Nanobody variants against the mRNA interferase MazF

The target, MazF: MRRGQVWRIPTVGRERTVLVVGADEVTALYGQALCVVVHEPGAFPESLVTVPLTEPVQGVVGVPDVAGFRQARFDHGKLLGRVDTDTMERVEIALRAILEL

The starting nanobody: EVQLVESGGGLVQAGGSLRLSCAASGSTVSGKSVGWYRQAPGKQRVVVASIYFLNFIVYSNSVKGRFTISRDNAKNTVYLQMNSLKPEDTAVYYCWLQVSGDDEYWGQGTQVTVSS

Predicted complex (target, then binder):
Amino acid sequence: MRRGQVWRIPTVGRERTVLVVGADEVTALYGQALCVVVHEPGAFPESLVTVPLTEPVQGVVGVPDVAGFRQARFDHGKLLGRVDTDTMERVEIALRAILEL
Amino acid sequence: EVQLVESGGGLVQAGGSLRLSCAASGSTVSGKSVGWYRQAPGKQRVVVASIYFLNFIVYSNSVKGRFTISRDNAKNTVYLQMNSLKPEDTAVYYCWLQVSGDDEYWGQGTQVTVSS
């Protein structure tokens, strides 16, 4: 798995759809991928920290819904595709905003 | 062992209010992502309101302006104040606690029924 990819991954009790935002080198070093969770379309109102997706799936990312997932979860997951460059930039802006970077 | 126990559900008329409580044990709610999800019959469990890391609060479109999530760290309890209730809010409401992406916990659920 790589930064910018959207995956459907198995977790205990449910399947999660996630966008990988962690740096690939850090993910490899620690065995943990930092991801933002993708929710169903229209789940959140528009804001500086909520980003709609149209590709590779329809959904919305609430950027404060960020968590680490073990890399091994992706071994049994499904790669759905990559977000486009404009969408990834909006997610990055939101991440910088909530971290005051 | 992490346990989440919801209370405060019930039957209420449209326009009414309810307050849900979620008592946590086996883990603190402080510093963790916590929230409320709901599941209507025949539908998927969906997020209603959450407090994420750094205390960012996010509400779903369907409840923004009507529901308020809060947490009391001293009592290790999460609340959902539900005002201006609508029949569409009828669901089982689940408390949610996330320690990491891999480690999340759910309560058993509490039924909320809103009659017209």
């Amino acid at each position: 798995m790589r930064r910018g990819q959207v995956w459907r991954i198995p977790t205990v009790g449910r399947e999660r759809t996630v966008l990988v935002v962690g740096a690939d080198e850090v993910t490899a070093l620690y065995g943990q991928a930092l991801c933002v969770v993708v929710h169903e379309p229209g789940a959140f109102p528009e804001s500086l920290v909520t980003v709609p997706l149209t590709e590779p799936v329809q959904g919305v990312v609430g950027v404060p819904d960020v968590a680490g997932f073990r890399q091994a979860r992706f071994d049994h997951g499904k790669l759905l595709g990559r977000v486009d460059t404009d969408t990834m930039e909006r997610v990055e802006i939101a991440l910088r905003a909530i971290l005051e970077l | 062992e992490v346990q989440l126990v919801e209370s405060g559900g019930g039957l209420v008329q449209a326009g009414g209010s309810l307050r849900l409580s979620c008592a946590a044990s086996g883990s603190t709610v402080s510093g963790k992502s916590v929230g409320w999800y709901r599941q209507a019959p025949g539908k998927q469990r969906v997020v209603v309101a959450s407090i994420y890391f750094l205390n960012f609060i996010v509400y779903s479109n369907s409840v923004k302006g009507r529901f308020t999530i809060s947490r009391d760290n001293a009592k290790n309890t999460v609340y959902l104040q539900m005002n201006s209730l609508k029949p569409e809010d009828t669901a089982v409401y689940y408390c949610w606690l996330q320690v990491s992406g891999d480690d999340e916990y759910w309560g058993q659920g509490t039924q909320v029924t809103v009659s017209s």

In the starting model, the binder's CDR3 faces a basic stretch of MazF that includes Arg14, Arg16, Arg70 and Arg73. CDR2 lies against the target's Pro64 to Val66, Ile98 and Leu99, and framework residues cover its His39 to Pro45. Numbering is sequential along each chain, with no antibody scheme. Every structure and binding effect here is computed; nothing was measured. Each variant is built from the parent, the best design so far, which stays in place unless a variant beats it.

1. Are Phe53Leu and Glu104Asp predicted to weaken the interaction? Yes, they weaken it in the model. Leu53 keeps the target's Val66 but no longer reaches Ile98 and Leu99, while Asp104 retains both salt bridges, to the target's Arg14 and Arg16. Farther off, the binder's Asn61 loses its hydrogen bonds to the target's backbone. Neither change can be singled out.

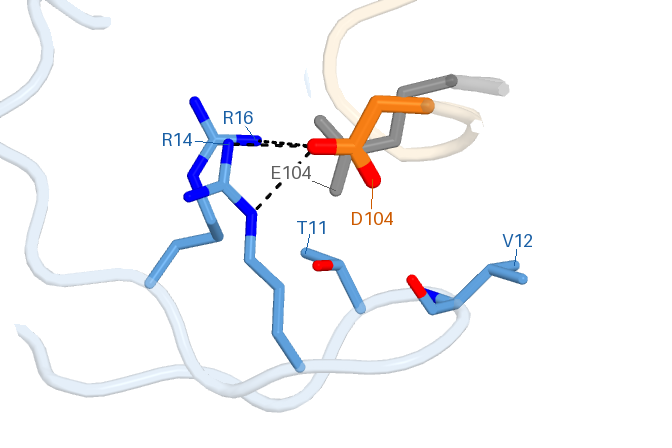
Glu104Asp beside the target's Arg14 and Arg16, with the old side chain gray, the new one orange and target residues blue. These views use one predicted model apiece and draw its polar contacts as dashes; the text goes by what most predictions agree on, which may be fewer bonds.

2. Is the Val58Ala, Gly101Ala variant a stronger binder in the model? No, it is predicted to be much weaker. Ala58 still touches the target's Phe44. Ala101 rests against the target's Ala67 and Gly68, but the backbone hydrogen bond that glycine made to Gly68 is gone. The binder's Phe53 and Asp102 also lose packing, suggesting a disturbance beyond the two changed positions.

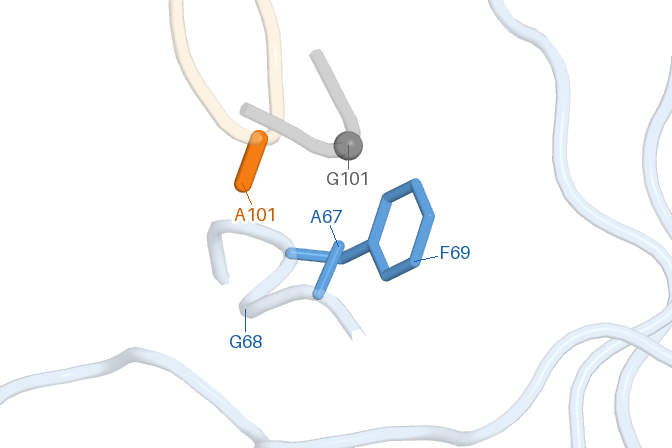
Gly101Ala with the target's Ala67, Gly68 and Phe69.

3. Do Lys32His and Ser100Thr improve predicted binding? Yes, and this variant becomes the parent. Neither lysine nor histidine at binder position 32 contacts the target consistently, and Thr100, like the serine, only grazes the target's Ala67 and Gly68. The contacts do not explain the gain.

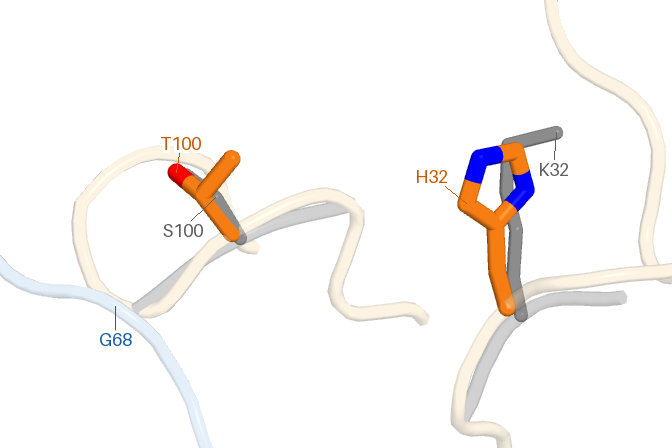
Ser100Thr and Lys32His, shown with the target's Gly68.

4. Would the Gly101Glu variant be expected to bind less well than the parent? Yes, far less well. Glycine's backbone hydrogen-bonds to the target's Arg16 and Gly68. Glutamate gives up both bonds for packing against Phe69 and a salt bridge to Arg70, while the binder's neighboring Asp102 loses its packing and backbone hydrogen bond there. The new acid may be competing with an existing one for the same arginine.

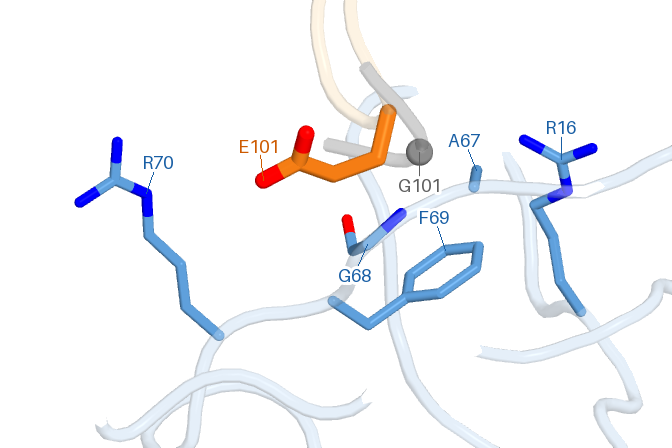
Gly101Glu with the target's Arg16, Gly68, Phe69 and Arg70.

5. What do Phe56Asp and Val58Tyr do to predicted affinity? They reduce it sharply. In the parent, Phe56 lies against the target's Pro64 and Ile98, and Val58 against its Phe44. The variant has no reliable modelled pose, so its contacts are unknown. A charge beside nonpolar residues or crowding by tyrosine could each be responsible.

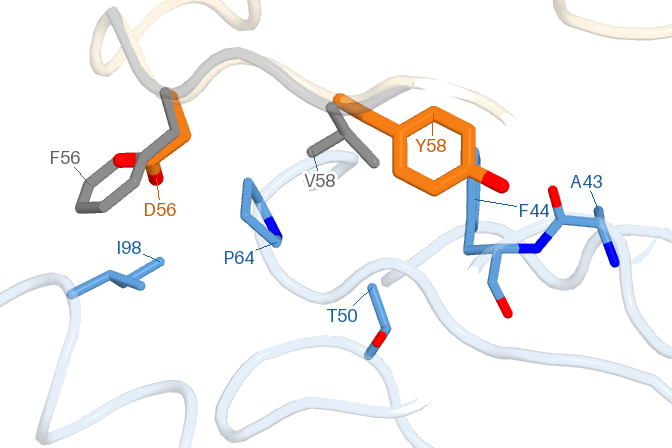
Val58Tyr and Phe56Asp laid onto the parent's pose, near the target's Phe44, Pro64 and Ile98.

6. Would ordering Phe56Asp with Glu104Leu give me a better binder, going by the predictions? No, a much worse one, and again the model cannot place it with confidence. Leucine cannot make Glu104's salt bridges to the target's Arg14 and Arg16. Sharing Phe56Asp with the previous variant makes that aspartate a suspect too, though it is never tested alone.

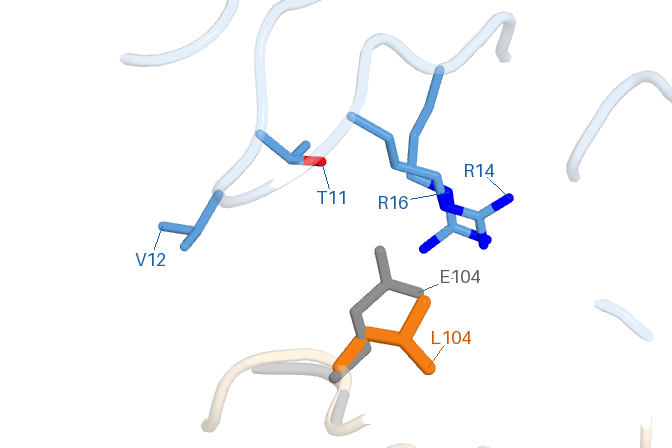
Glu104Leu laid onto the parent's pose, near the target's Arg14 and Arg16.

7. Does Phe53Val weaken the modelled interaction? No, it is essentially unaffected, and the parent keeps Phe53. Valine gives up the target's Ile98 and Leu99, holds on to Val66 and adds Pro64. A smaller hydrophobic side chain seems sufficient here, so those same two lost contacts are unlikely to explain variant 1 by themselves.

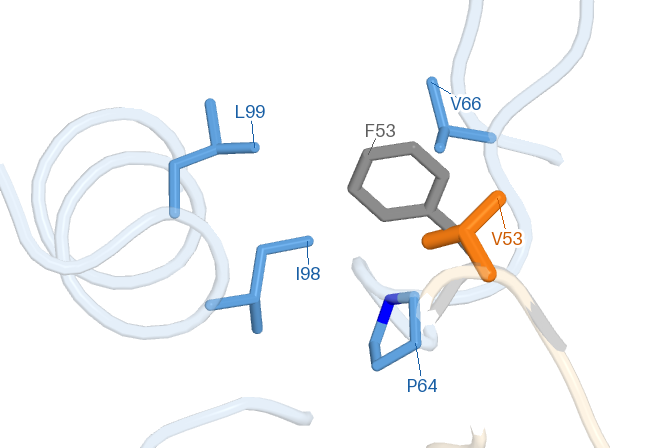
Phe53Val among the target's Pro64, Val66, Ile98 and Leu99.

8. Is the Leu54Ile, Thr100Ile variant predicted to be a stronger binder? No, a much weaker one. Leu54 brushes the target's Ile98 and Leu99, and Thr100 its Ala67 and Gly68, but neither isoleucine makes a lasting contact. The binder's Gly101 loses both backbone hydrogen bonds. New polar contacts from binder residues 102 to 104 suggest that CDR3 shifts, apparently without making up the loss.

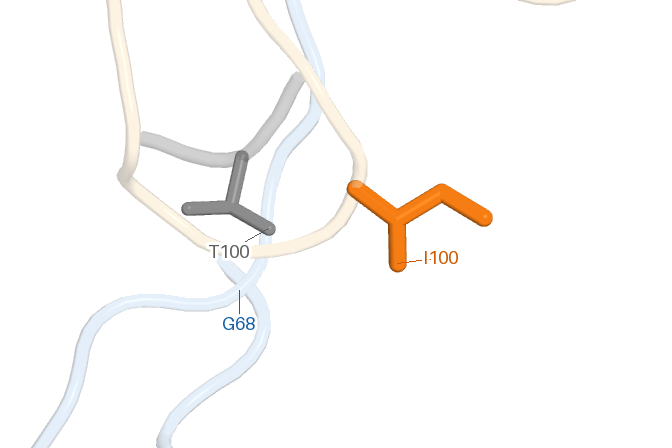
Thr100Ile with the target's Gly68.

9. Do Tyr52Arg and Phe53Tyr improve binding in the model? No, they make predicted binding much worse. Tyr52 sits against the target's Pro64 and Asp65; arginine forms a salt bridge to Asp65, but leaves Pro64 and comes near the like-charged Arg16. Tyr53 packs and hydrogen-bonds at Pro64, abandoning Val66, Ile98 and Leu99. Repulsion and lost hydrophobic contact may both contribute.

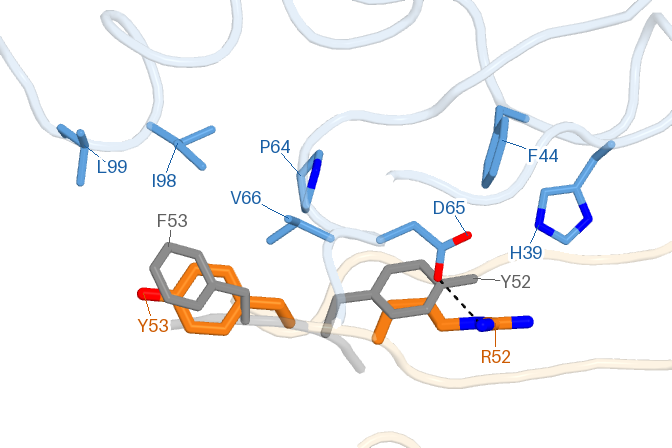
Tyr52Arg and Phe53Tyr near the target's Pro64, Asp65, Val66, Ile98 and Leu99.

10. Would the Tyr52His, Asp102Trp variant be expected to bind less well than the parent? Yes, far less well, with no trustworthy pose. The parent's Asp102 forms salt bridges to the target's Arg70 and Arg73, hydrogen-bonds to Arg70's backbone and packs against Phe69. Bulky, neutral tryptophan cannot supply that charge, and histidine may cover the target's Pro64 and Asp65 less well than tyrosine.

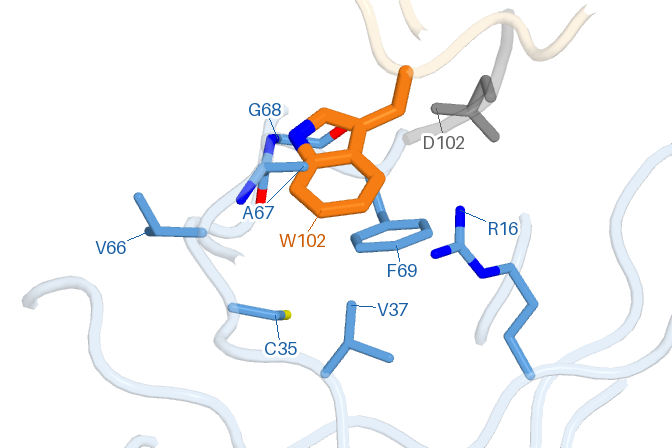
Asp102Trp laid onto the parent's pose, near the target's Arg16 and Val66 to Phe69.

11. What do Leu54Met and Asp102Ile do to computed affinity? They lower it greatly, and the binder's placement becomes uncertain. Leu54 has only a glancing contact with the target to lose, whereas isoleucine at 102 removes the acid serving the target's Arg70 and Arg73. That is the likelier cause, though the pair does not isolate it.

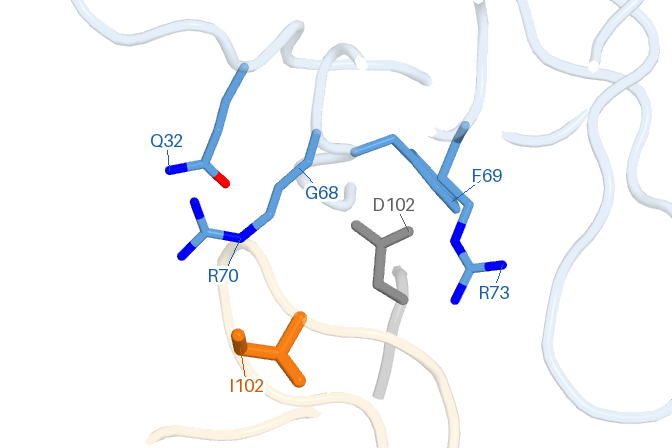
Asp102Ile with the target's Phe69, Arg70 and Arg73.

12. Would His32Gly with Asp102Glu be a better binder to order, by prediction? No, a far worse one. Binder position 32 still has no stable contact. Glu102 keeps both salt bridges to the target's Arg70 and Arg73, but loses the hydrogen bond to Arg70's backbone and takes over the Gly68 bond from the binder's Gly101. Side-chain length may matter as well as charge, or glycine may loosen CDR1.

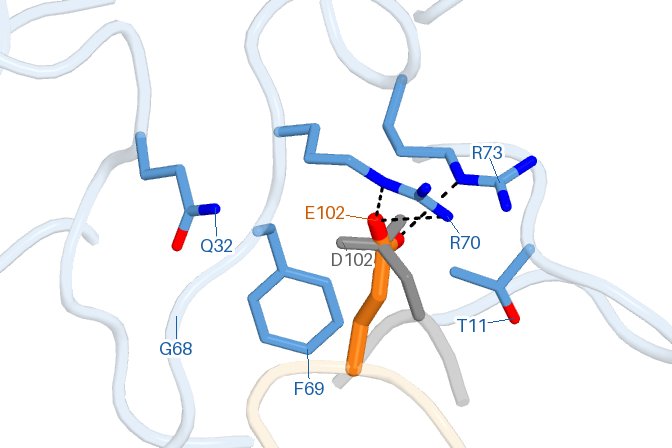
Asp102Glu with the target's Gly68, Phe69, Arg70 and Arg73.

13. Are Gly101Leu and Asp102Thr predicted to weaken the interaction? Yes, severely. Leu101 keeps the backbone bond to the target's Gly68 and packs against Val66 and Ala67. Thr102, however, touches only Gly68, with no salt bridges, and the binder's Glu104 loses the target's Arg14. The added packing probably cannot replace so much charge pairing.

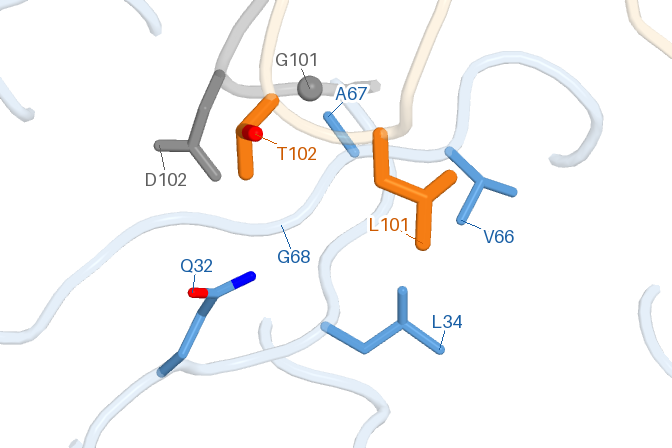
Gly101Leu and Asp102Thr near the target's Val66, Ala67 and Gly68, with the old binder laid onto the new pose.

14. Is the Leu54Val, Thr100Leu variant a stronger binder in the model? No, it is predicted to be weaker. Val54 loses leucine's light touch on the target's Ile98 and Leu99. Leu100 engages more than threonine, packing on the target's Val66 and bonding to Gly68's backbone, but the binder's Gly101 loses both its hydrogen bonds. As in variant 8, the loop seems to trade contacts for no net benefit.

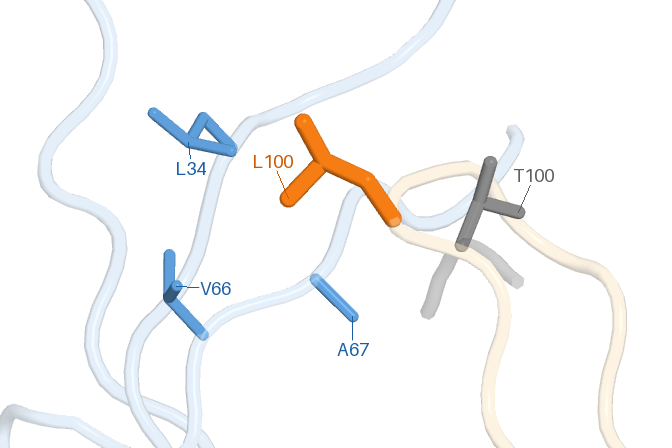
Thr100Leu near the target's Leu34, Val66 and Ala67, with the old binder laid onto the new pose.

15. Does Gln98Arg improve predicted binding? Yes, and it is carried into the parent. Glutamine hydrogen-bonds to the target's Arg16; arginine instead forms a salt bridge to Asp65 and packs against Ala67. The binder's framework adds contacts too: Tyr37 to the target's Arg16, Arg45 to Arg14 and Val46 to Glu40. These gains appear to outweigh a positive charge near Arg16 and several losses, including the binder's Glu104 bridge to Arg14.

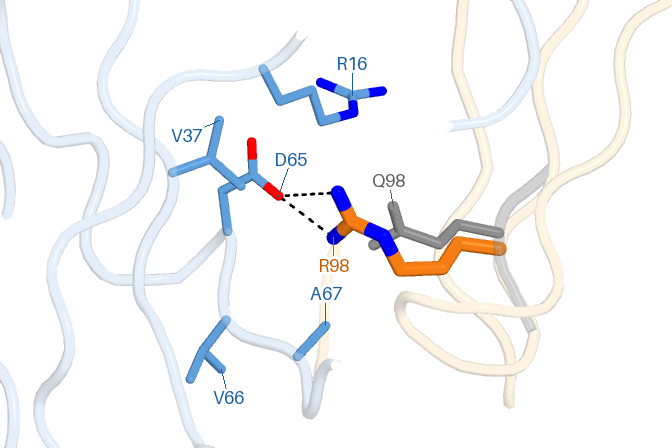
Gln98Arg with the target's Arg16, Asp65, Val66 and Ala67.

16. Would the Ser33Asn, Glu104Asp variant be expected to bind less well than the parent? Yes, less well. Asn33 just reaches the target's Val66, where serine has no regular contact, and Asp104 keeps the salt bridge to the target's Arg16. Elsewhere, gains and losses are mixed, leaving no clear explanation. Both variants containing Glu104Asp fall short, but each has a second change.

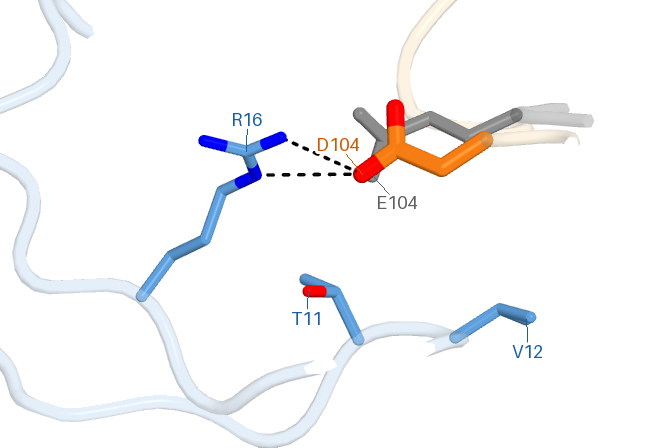
Glu104Asp with the target's Thr11, Val12 and Arg16.

17. What do Gly101Asp and Asp102Val do to predicted affinity? They reduce it. The acid moves one place along CDR3, where Asp101 merely skims the target's Gln32 and Gly68. Val102 takes over the backbone bond to Gly68 and keeps Phe69, but loses Arg70 and Arg73. The charge seems useful only when it is positioned to pair.

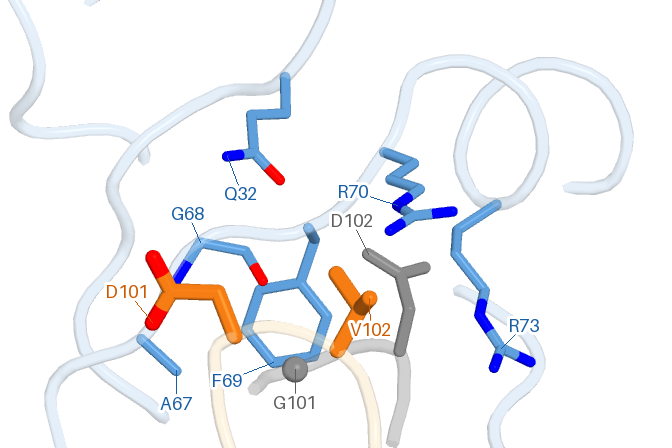
Asp102Val and Gly101Asp near the target's Gln32, Gly68, Phe69, Arg70 and Arg73.

18. Would ordering Phe56Asn with Gly101Phe give me a better binder, according to the model? Yes, a better predicted binder, and it becomes the parent. Asn56 keeps the target's Pro64 and releases Ile98, which the binder's Leu54 now covers. Phe101 packs against the target's Gln32 and Arg70, while the backbone bond to Gly68 passes to the binder's Asp102. The ring may add surface without displacing that acid, although the two changes share the credit.

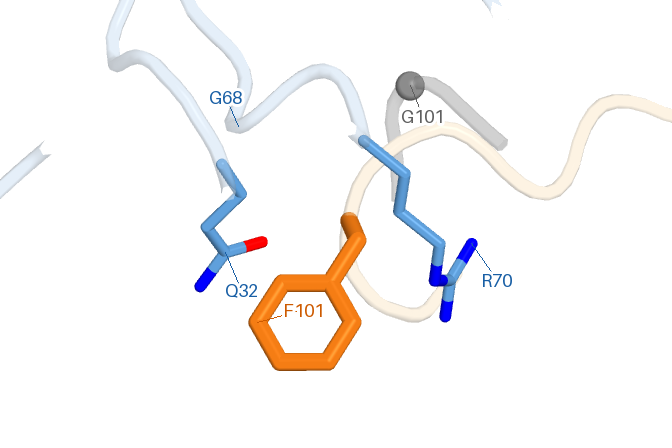
Gly101Phe with the target's Gln32, Gly68 and Arg70, with the old binder laid onto the new pose.

19. Does Tyr52Arg weaken the modelled interaction? Yes, greatly, and no dependable pose emerges. The change removes the ring lying against the target's Pro64 and Asp65. It may also crowd positive charge near the target's Arg16, where the binder's Arg98 already pairs with Asp65. Here arginine is harmful without any second change.

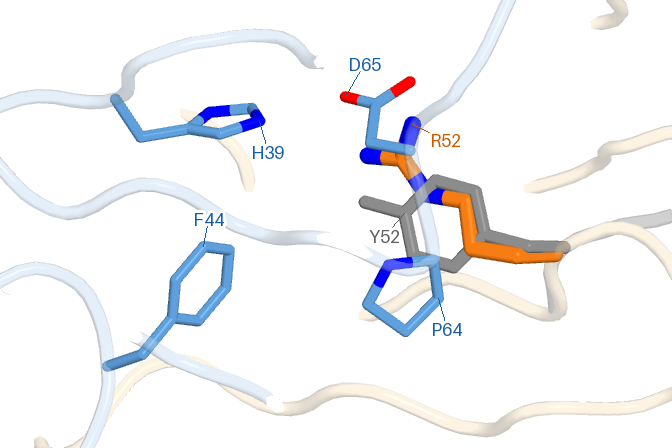
Tyr52Arg laid onto the parent's pose, near the target's His39, Phe44, Pro64 and Asp65.

The best design overall is variant 18, carrying Lys32His, Phe56Asn, Gln98Arg, Ser100Thr and Gly101Phe. It is predicted to bind far better than the starting nanobody, with a confidently modelled interface.

Its sequence: EVQLVESGGGLVQAGGSLRLSCAASGSTVSGHSVGWYRQAPGKQRVVVASIYFLNNIVYSNSVKGRFTISRDNAKNTVYLQMNSLKPEDTAVYYCWLRVTFDDEYWGQGTQVTVSS

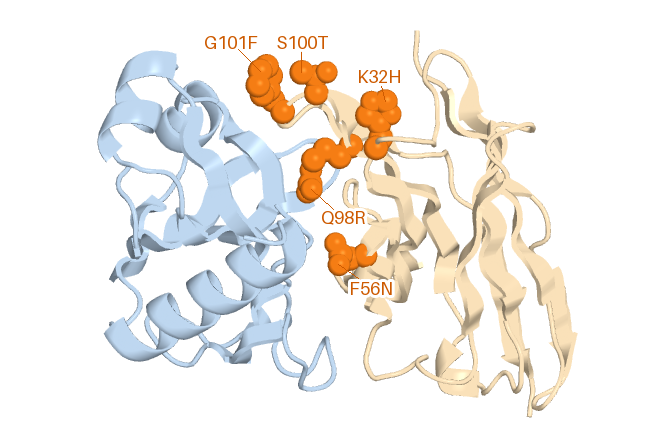
The final complex, with the target pale blue, the binder pale orange and the side chains that differ from the start as orange spheres.

What does MazF want from a binder? The predictions favor well-placed acids in CDR3: Asp102 for the target's Arg70 and Arg73, Asp103 for Arg70, and Glu104 for Arg16. Every variant replacing Asp102 or Glu104 fares worse, even with the other acid, though always alongside a second change. The target's Asp65 is best served by arginine at binder position 98, with tyrosine kept at 52.

Around those charges, the predictions favor hydrophobic packing: phenylalanine or valine at binder position 53 for the target's Val66, leucine at 54 for Ile98, and the framework's Val47 and Asn61, with CDR2's Val58, over Phe44. Phenylalanine at 101 does well when paired with neutral asparagine at 56. The clearest changes to avoid are arginine at 52 and glutamate at 101, each costly alone. Paired changes also argue against aspartate at 56 and isoleucine or leucine at 100. A new salt bridge is no guarantee of a predicted gain if it displaces contacts already in place.